# Editing a nanobody against Anopheles proteasome assembly chaperone 3

The target is proteasome assembly chaperone 3 from Anopheles.

Target sequence: MVAPNFHSHLAQVEVCEVQYNIRVLKMKDSVLFYIGQDKAETFDEMAVAMPNANNGTEVLGTTIIGPPDGSGAQDLAQRLAKRLKKQVYLSLGSSVPNDRIVRPSIEKKIFDDIKNNIECF

Starting nanobody, numbered sequentially along the chain: EVQLLESGGGEVQPGGSLRLSCAASGFTSDILLMSWYRQAPGKQREWVSTILLGFLTSYAESVKGRFTISRDNAKNTLYLQMSSLRAEDTAVYYCAALDVRAPPLPPFNYWGQGTLVTVKP

This is the structural model for those sequences.
Amino acid sequence: MVAPNFHSHLAQVEVCEVQYNIRVLKMKDSVLFYIGQDKAETFDEMAVAMPNANNGTEVLGTTIIGPPDGSGAQDLAQRLAKRLKKQVYLSLGSSVPNDRIVRPSIEKKIFDDIKNNIECF
Amino acid sequence: EVQLLESGGGEVQPGGSLRLSCAASGFTSDILLMSWYRQAPGKQREWVSTILLGFLTSYAESVKGRFTISRDNAKNTLYLQMSSLRAEDTAVYYCAALDVRAPPLPPFNYWGQGTLVTVKP
């Protein structure tokens, strides 16, 4: 069980009758996002992204665990890092599809929650 | 001062088992991620396994089913239980950690000095 002081935000979104957990851990200068299917959470990959300290509009990202970006995790990490102006770690469970229906719904929930609960990020 | 100290390496017969330990000390906050990496002679360092949030685990394909990562939060110690060892597992094994309050240095803030595992022919 993860200690409560690591979760700054926990949300669920249902898409096509499947529940997905969005787990957020706010850290000193970075944020970790984990997204996985409820009751079937896996950890197969992680990407990291960060704003360029010398060029605030540029965001750099890479895969640090698992195979290179077959899931779109690096791209999402970069977009989150740009939005939050912070380093972002992002892990997507293997059951989280990279499609045109489920993924955009999950992403919308994440960005909506950032807008409405910025203190958690 | 943050330190990671690996132990448990040694020589073992093919098919044998070893348990590696990594004791973490000097942390002023919680450790978010811990990983094992390995480097065989003449090769690049490669990822072996990671534990996220204390319970989500991931493994390189080459070690799935043979290695088990775990963490004792009370002792702040990371373990790698290795079984069915093969010659290709011969390497120096490194512990790495991401501390929530340390400066962000991807992929990990801290690295140990390594422990040698030799699988005899």

Nothing here is measured in an experiment; structures and binding effects alike are computational predictions.

## CDR1 and CDR3 near target M46 and M27

Are L33->A, V100->P and P106->S together likely to harm binding? Yes, they are predicted to be harmful. In the starting design, binder L33 rests on target M46 and binder V100 on target M27, while P106 has no lasting contact. The new design cannot be placed reliably on the target, so lost hydrophobic packing is only a possible cause. The starting design remains the reference, the best so far and the base for new edits.

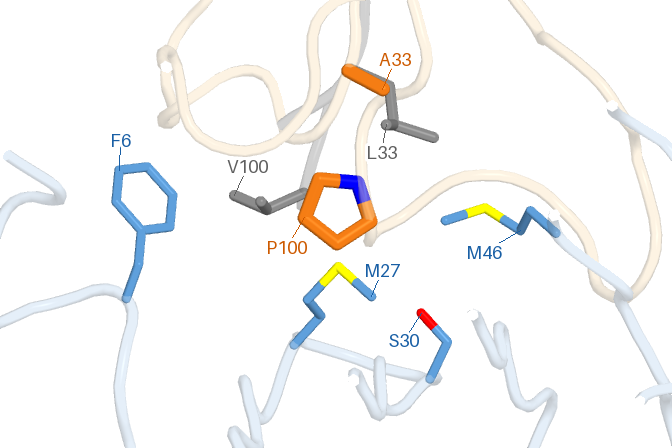
V100->P and L33->A, laid onto the earlier pose near target F6, M27, S30 and M46, with old side chains gray, new ones orange and target residues blue. The close-ups each come from a single predicted structure, whose polar contacts are dashed; a bond that most other predictions lack is treated as absent in the text.

## CDR2, CDR1 and the target's N-terminus

Say we put F55->W into the binder: gain, loss or no real change in binding? A predicted gain. The phenylalanine in CDR2 only grazes target E41, whereas tryptophan lies against target M1, V2, A3, P4, R23 and Y34. Its larger ring system probably bridges the N-terminus and the neighboring strands. Elsewhere, binder L33 picks up target F43, though binder W47 lets go of target I65. This design becomes the reference.

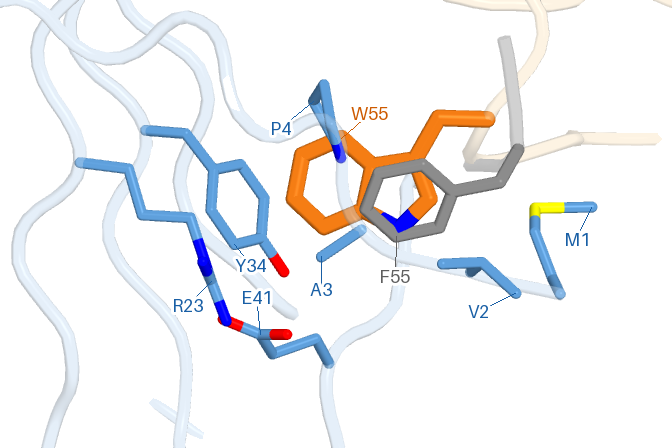
F55->W among target M1, V2, A3, P4, R23, Y34 and E41.

Does D30->S make the binder less effective? Yes, it is predicted to be far less effective. Neither side chain holds a steady contact from this CDR1 position. Binder W55 loses target M1 and A3, and binder L33 loses target F43, but the local contacts do not explain so large a drop. D30 stays.

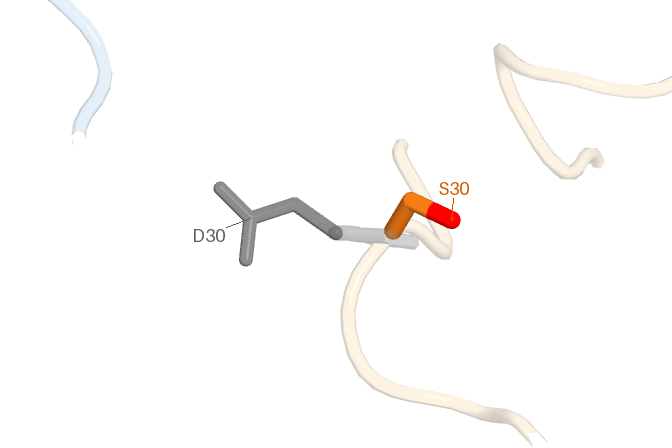
D30->S, with no target residue near enough to draw.

How would L53->R with W55->L change the interaction with the target? It is predicted to weaken greatly. In the reference, binder L53 brushes target L25 and L32, and W55 covers its broad patch. No dependable pose emerges for the new design. Losing the large ring and putting a charge beside two leucines are both plausible costs, and neither edit is kept.

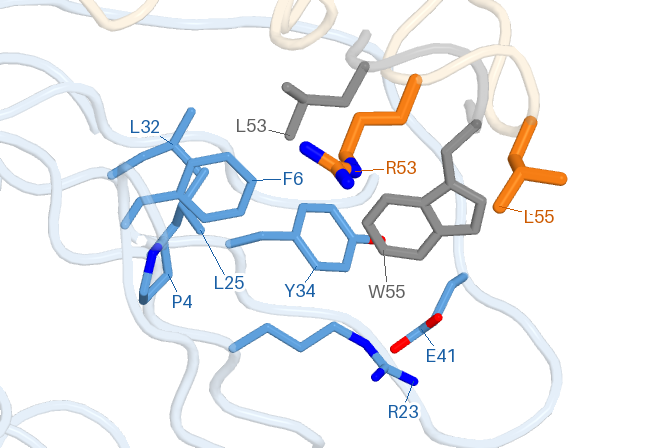
W55->L and L53->R near target P4, F6, R23, L25, L32, Y34 and E41.

## Around target K28, F43 and M46

Is T57->A with R101->A likely to hurt binding? No, the pair is predicted to help. Binder position 57 skims target F43 before and after. In CDR3, R101 sits near target K28, another positive charge, so alanine may relieve repulsion without making a contact of its own. Binder L56 also gains target E41 and T42, although two CDR3 backbone hydrogen bonds disappear. Neither edit can take the credit alone, and both enter the reference.

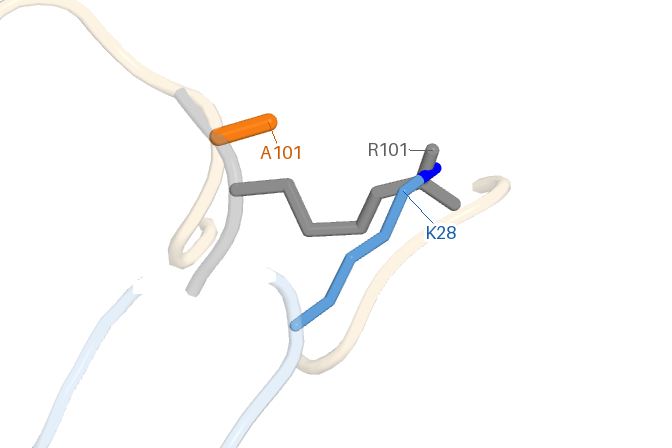
R101->A beside target K28.

Suppose we introduce L52->W and W55->K: gain, loss or no real change? A predicted loss. Tryptophan at binder position 52 meets the same target F43 and M46 as leucine does. Lysine at 55, however, keeps none of the ring's contacts with target A3, P4, R23, Y34 and E41, and the binder shifts, bringing framework Y37 and W47 against the target. A flexible positive chain seems a poor substitute for a flat ring beside an arginine. The reference stands.

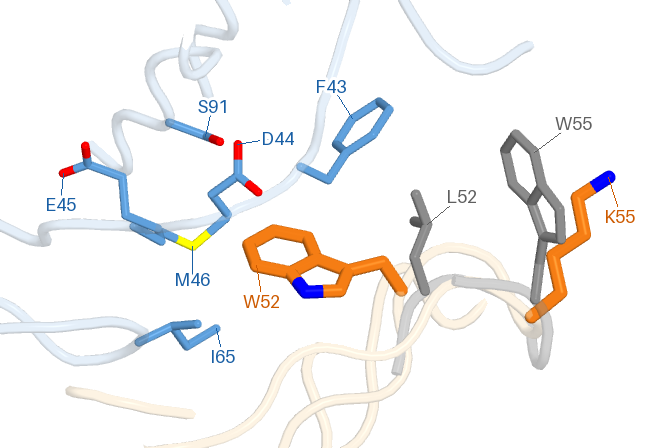
W55->K and L52->W, with the old binder laid onto the new pose, near target F43, D44, E45, M46 and I65.

Do L33->V, L52->I and V100->G leave the binder less effective? Yes, much less effective in the prediction. Binder L33 reaches target F43, M46 and I65, but valine keeps only M46. Isoleucine at 52 trades target M46 for L32, and glycine at 100 gives up target M27 and a backbone hydrogen bond to Q87. The pose moves too, suggesting that side-chain length and shape matter along with hydrophobicity. All three edits are dropped.

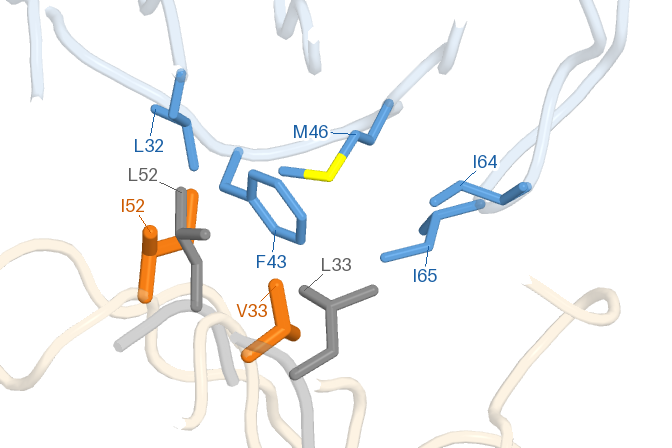
L33->V and L52->I near target L32, F43, M46, I64 and I65.

What would S29->D do to the interaction? It is predicted to leave it much the same. Serine at this CDR1 position has no stable partner, and aspartate only just reaches target K28. The charges are complementary, but so glancing an encounter may be worth little. Two CDR3 backbone hydrogen bonds return without evident benefit, and the reference keeps S29.

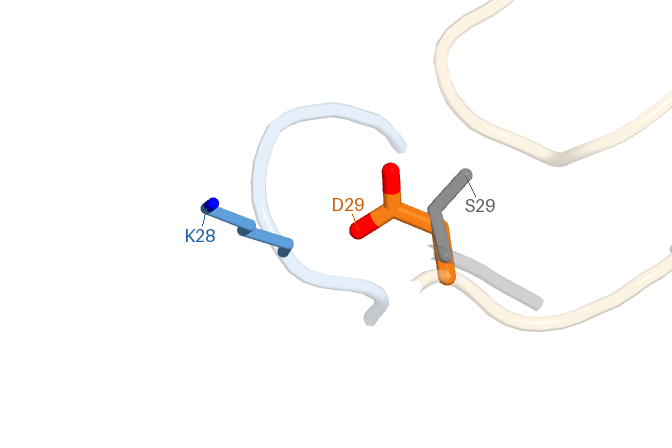
S29->D beside target K28.

Is A57->Y likely to be harmful? Yes, the predicted harm is large. Like alanine, tyrosine only skims target F43, and it adds just a faint contact with target M1. Meanwhile, binder L56 loses target T42 and binder L32 loses target M46. The bulky ring may unsettle the surrounding fit while finding little to rest on. A57 stays.

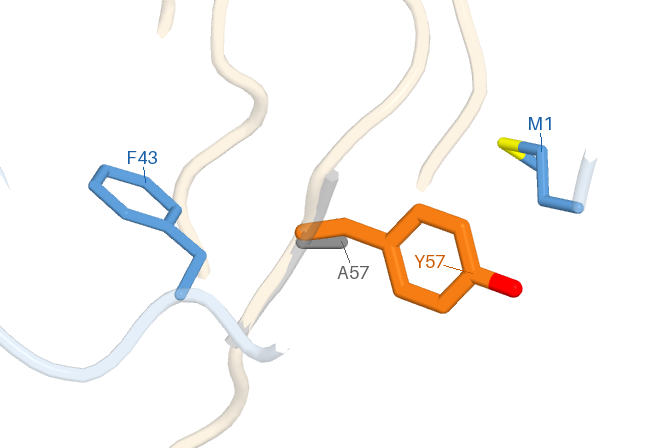
A57->Y near target M1 and F43.

## CDR1 and CDR3 near target M27 and I64

Say we build in D30->R and P107->M: gain, loss or no real change? No real change is predicted. Binder D30 gives up a light touch on target M27, and binder P107 its packing against target I64. Neither replacement finds a steady partner, though the backbone of binder V100 gains a hydrogen bond to target Y89. The lost contacts appear dispensable or compensated, and the reference is unchanged.

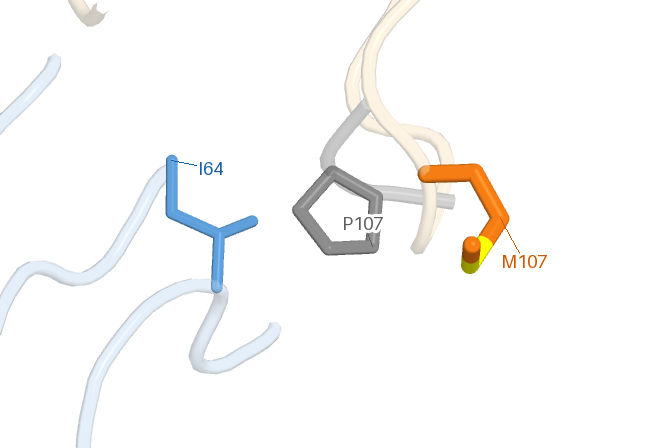
P107->M near target I64.

## CDR2 along target Y34 and the E41 to F43 loop

Do G54->P and W55->F make the binder less effective? Yes, by a wide predicted margin. Phenylalanine retains only target R23 from the tryptophan's patch, proline loses the glycine's slight contact with target M1, and the pose shifts. Proline may strain the loop, and the result also fits the earlier preference for tryptophan over phenylalanine. Neither edit is carried forward.

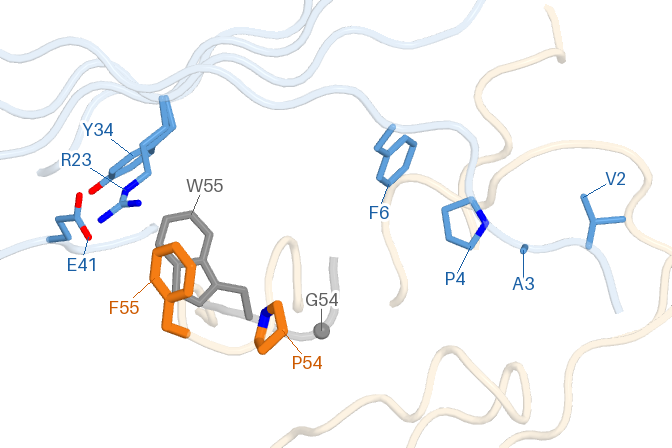
W55->F and G54->P near target V2, A3, P4, F6, R23, Y34 and E41.

How would L56->P, A57->P and S58->G alter the interaction? They are expected to weaken it severely. Binder L56 nestles against target Y34, E41, T42 and F43, and binder S58 also leans on that F43. Afterward, all three positions merely brush it, and the binder sits differently. Consecutive prolines followed by a flexible glycine probably reshape this stretch of CDR2. The reference holds.

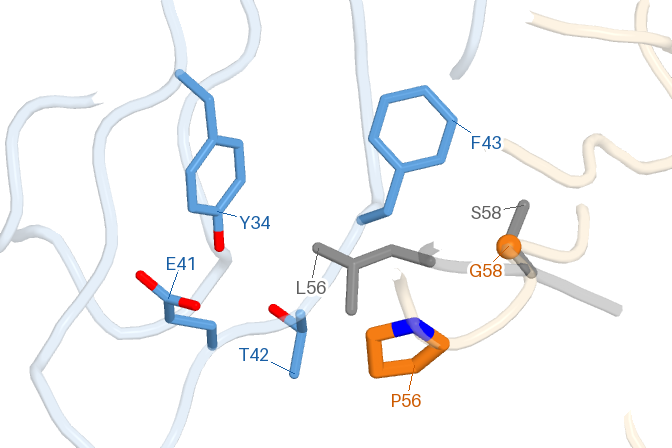
L56->P and S58->G near target Y34, E41, T42 and F43.

Are L33->S and L56->K likely to damage binding? Yes, the predicted damage is severe. Both binder leucines bear on target F43 in the reference, and the edits make one small and polar, the other charged. Lysine could in principle pair with target E41, but there is no trustworthy pose to show it. Loss of hydrophobic cover is a reasonable guess, and both leucines stay.

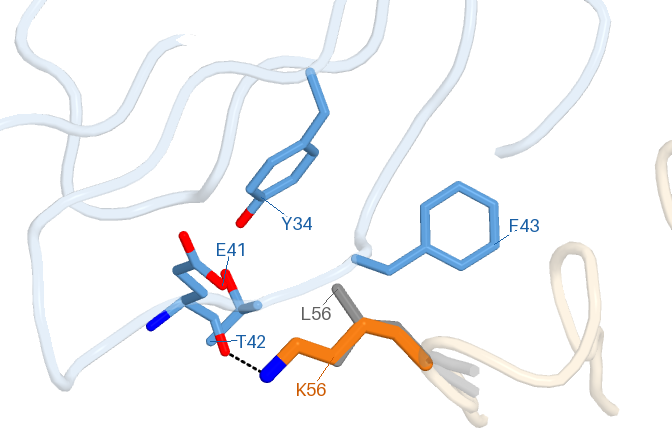
L56->K near target Y34, E41, T42 and F43.

## The loops facing target P4, M46 and Y89

Suppose the binder carries L53->G and V100->P: gain, loss or no real change? A large predicted loss. Proline keeps the valine's contacts with target M27 and Q87 and adds packing and a backbone hydrogen bond to target Y89. In CDR2, however, glycine loses target P4, and binder W55 slips off target Y34 and E41. The cost may lie there, though the edits are not tested separately. Both are dropped.

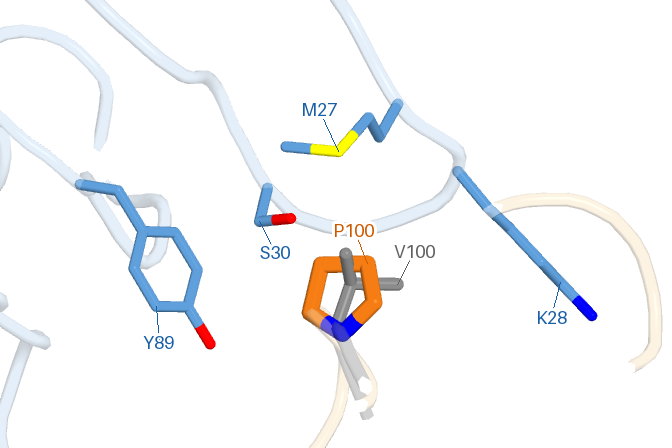
V100->P near target M27, K28, S30 and Y89.

Does L33->A with A57->T render the binder less effective? Yes, it is modelled as far less effective. Alanine at 33 holds none of the leucine's contacts with target F43, M46 and I65, and binder W55 loses target R23 and Y34. Threonine restores the starting residue at 57 and still only skims target F43. The shortened side chain at 33 is the likelier culprit, and the reference stands.

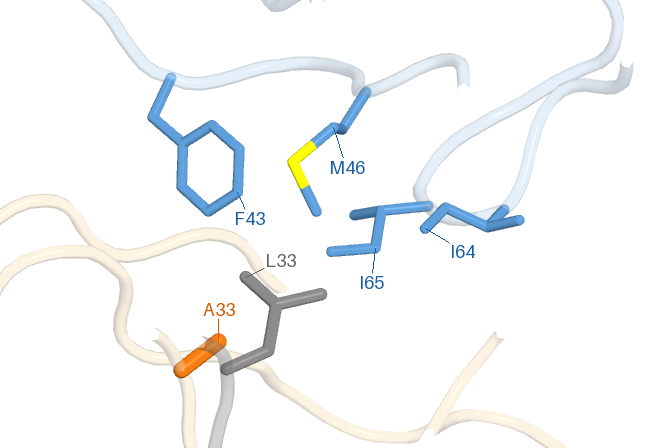
L33->A near target F43, M46, I64 and I65.

## CDR3 along the target's strands, and the edge of CDR1

How would V100->T and P104->I change the interaction? They are predicted to make little difference. Threonine, similar in shape to valine, stays on target M27, though the backbone hydrogen bond to target Q87 goes. Isoleucine keeps the proline's contacts with target V48 and M50 and adds A49 and L60. Wider contact brings no net advantage here, so neither edit is kept.

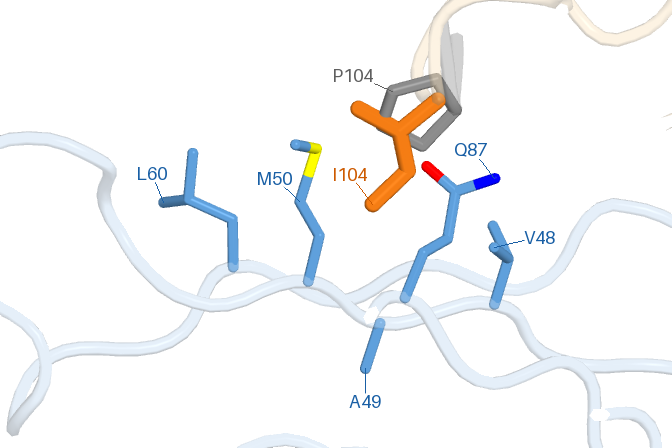
P104->I near target V48, A49, M50, L60 and Q87.

Are S29->D, D30->S and A102->K likely to be harmful together? No, they are predicted to be beneficial. Neither new CDR1 residue holds a steady contact, and binder position 102 merely swaps a light touch on target Y89 for one on Q87. These contacts do not explain the gain. S29->D alone is neutral, and D30->S alone does badly in an earlier reference, so context seems to matter. All three join the reference.

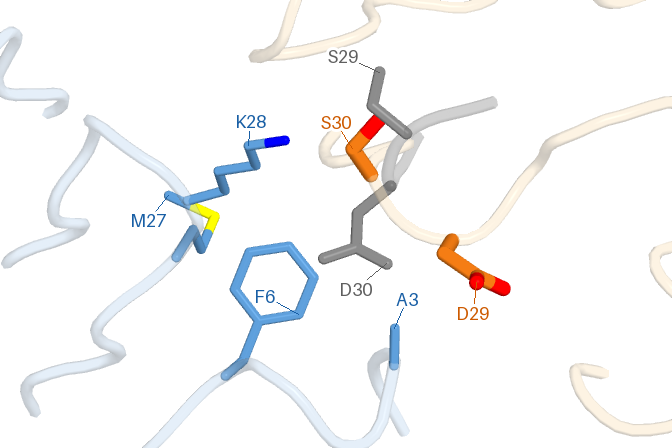
D30->S and S29->D with target A3, F6, M27 and K28.

Say we add S58->A and L105->F: gain, loss or no real change? A predicted gain. Binder L105 meets only target T62, while phenylalanine spreads across target M50, L60, G61 and T62, as a flat ring can on a sheet. Alanine at 58 gives up a hydrogen bond to the backbone of target F43 but still rests against that residue. The broader CDR3 packing is a plausible cause, although neither edit is isolated. Both are kept.

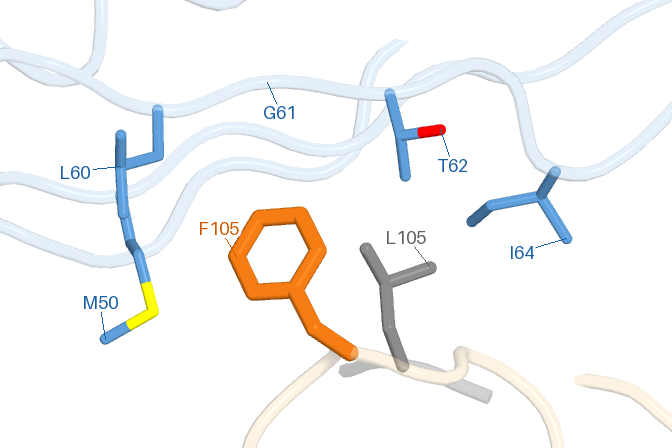
L105->F near target M50, L60, G61, T62 and I64.

## The whole interface

This last design is the best overall, with predicted binding far better than at the start. It carries S29->D, D30->S, F55->W, T57->A, S58->A, R101->A, A102->K and L105->F.

Final sequence: EVQLLESGGGEVQPGGSLRLSCAASGFTDSILLMSWYRQAPGKQREWVSTILLGWLAAYAESVKGRFTISRDNAKNTLYLQMSSLRAEDTAVYYCAALDVAKPPFPPFNYWGQGTLVTVKP

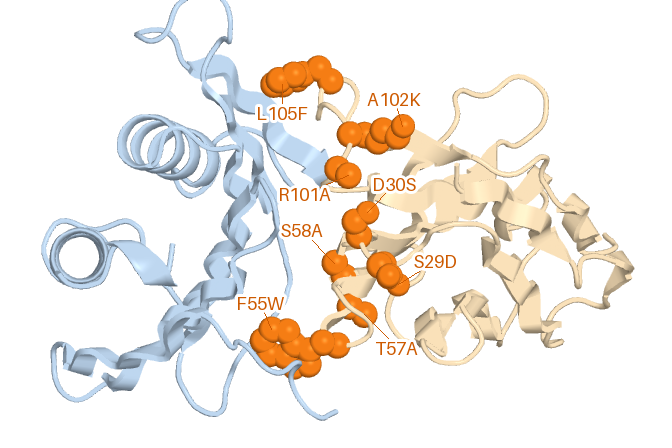
The final complex, with the target pale blue, the binder pale orange and side chains that differ from the start as orange spheres.

The predictions favor a largely hydrophobic interface. Binder L33, T50, L52, L56 and A58 gather around target F43, with L33 and L52 also covering target M46. The clearest single preference is tryptophan at binder position 55, spanning the target's N-terminus, R23 and Y34. In CDR3, the favored design sets L98 and V100 against target Y89 and an aromatic ring at 105 across target M50 and L60 to T62. It also has a small residue at 57 and an uncharged one at 101, near target K28.

The predictions disfavor a bulky tyrosine at binder position 57. They also go against designs that shorten L33, replace W55 or the leucines at 52, 53 and 56, or put prolines into CDR2, though that evidence comes from combined edits. Binder positions 29, 30 and 102 make little direct contact, and edits there are best judged in combination.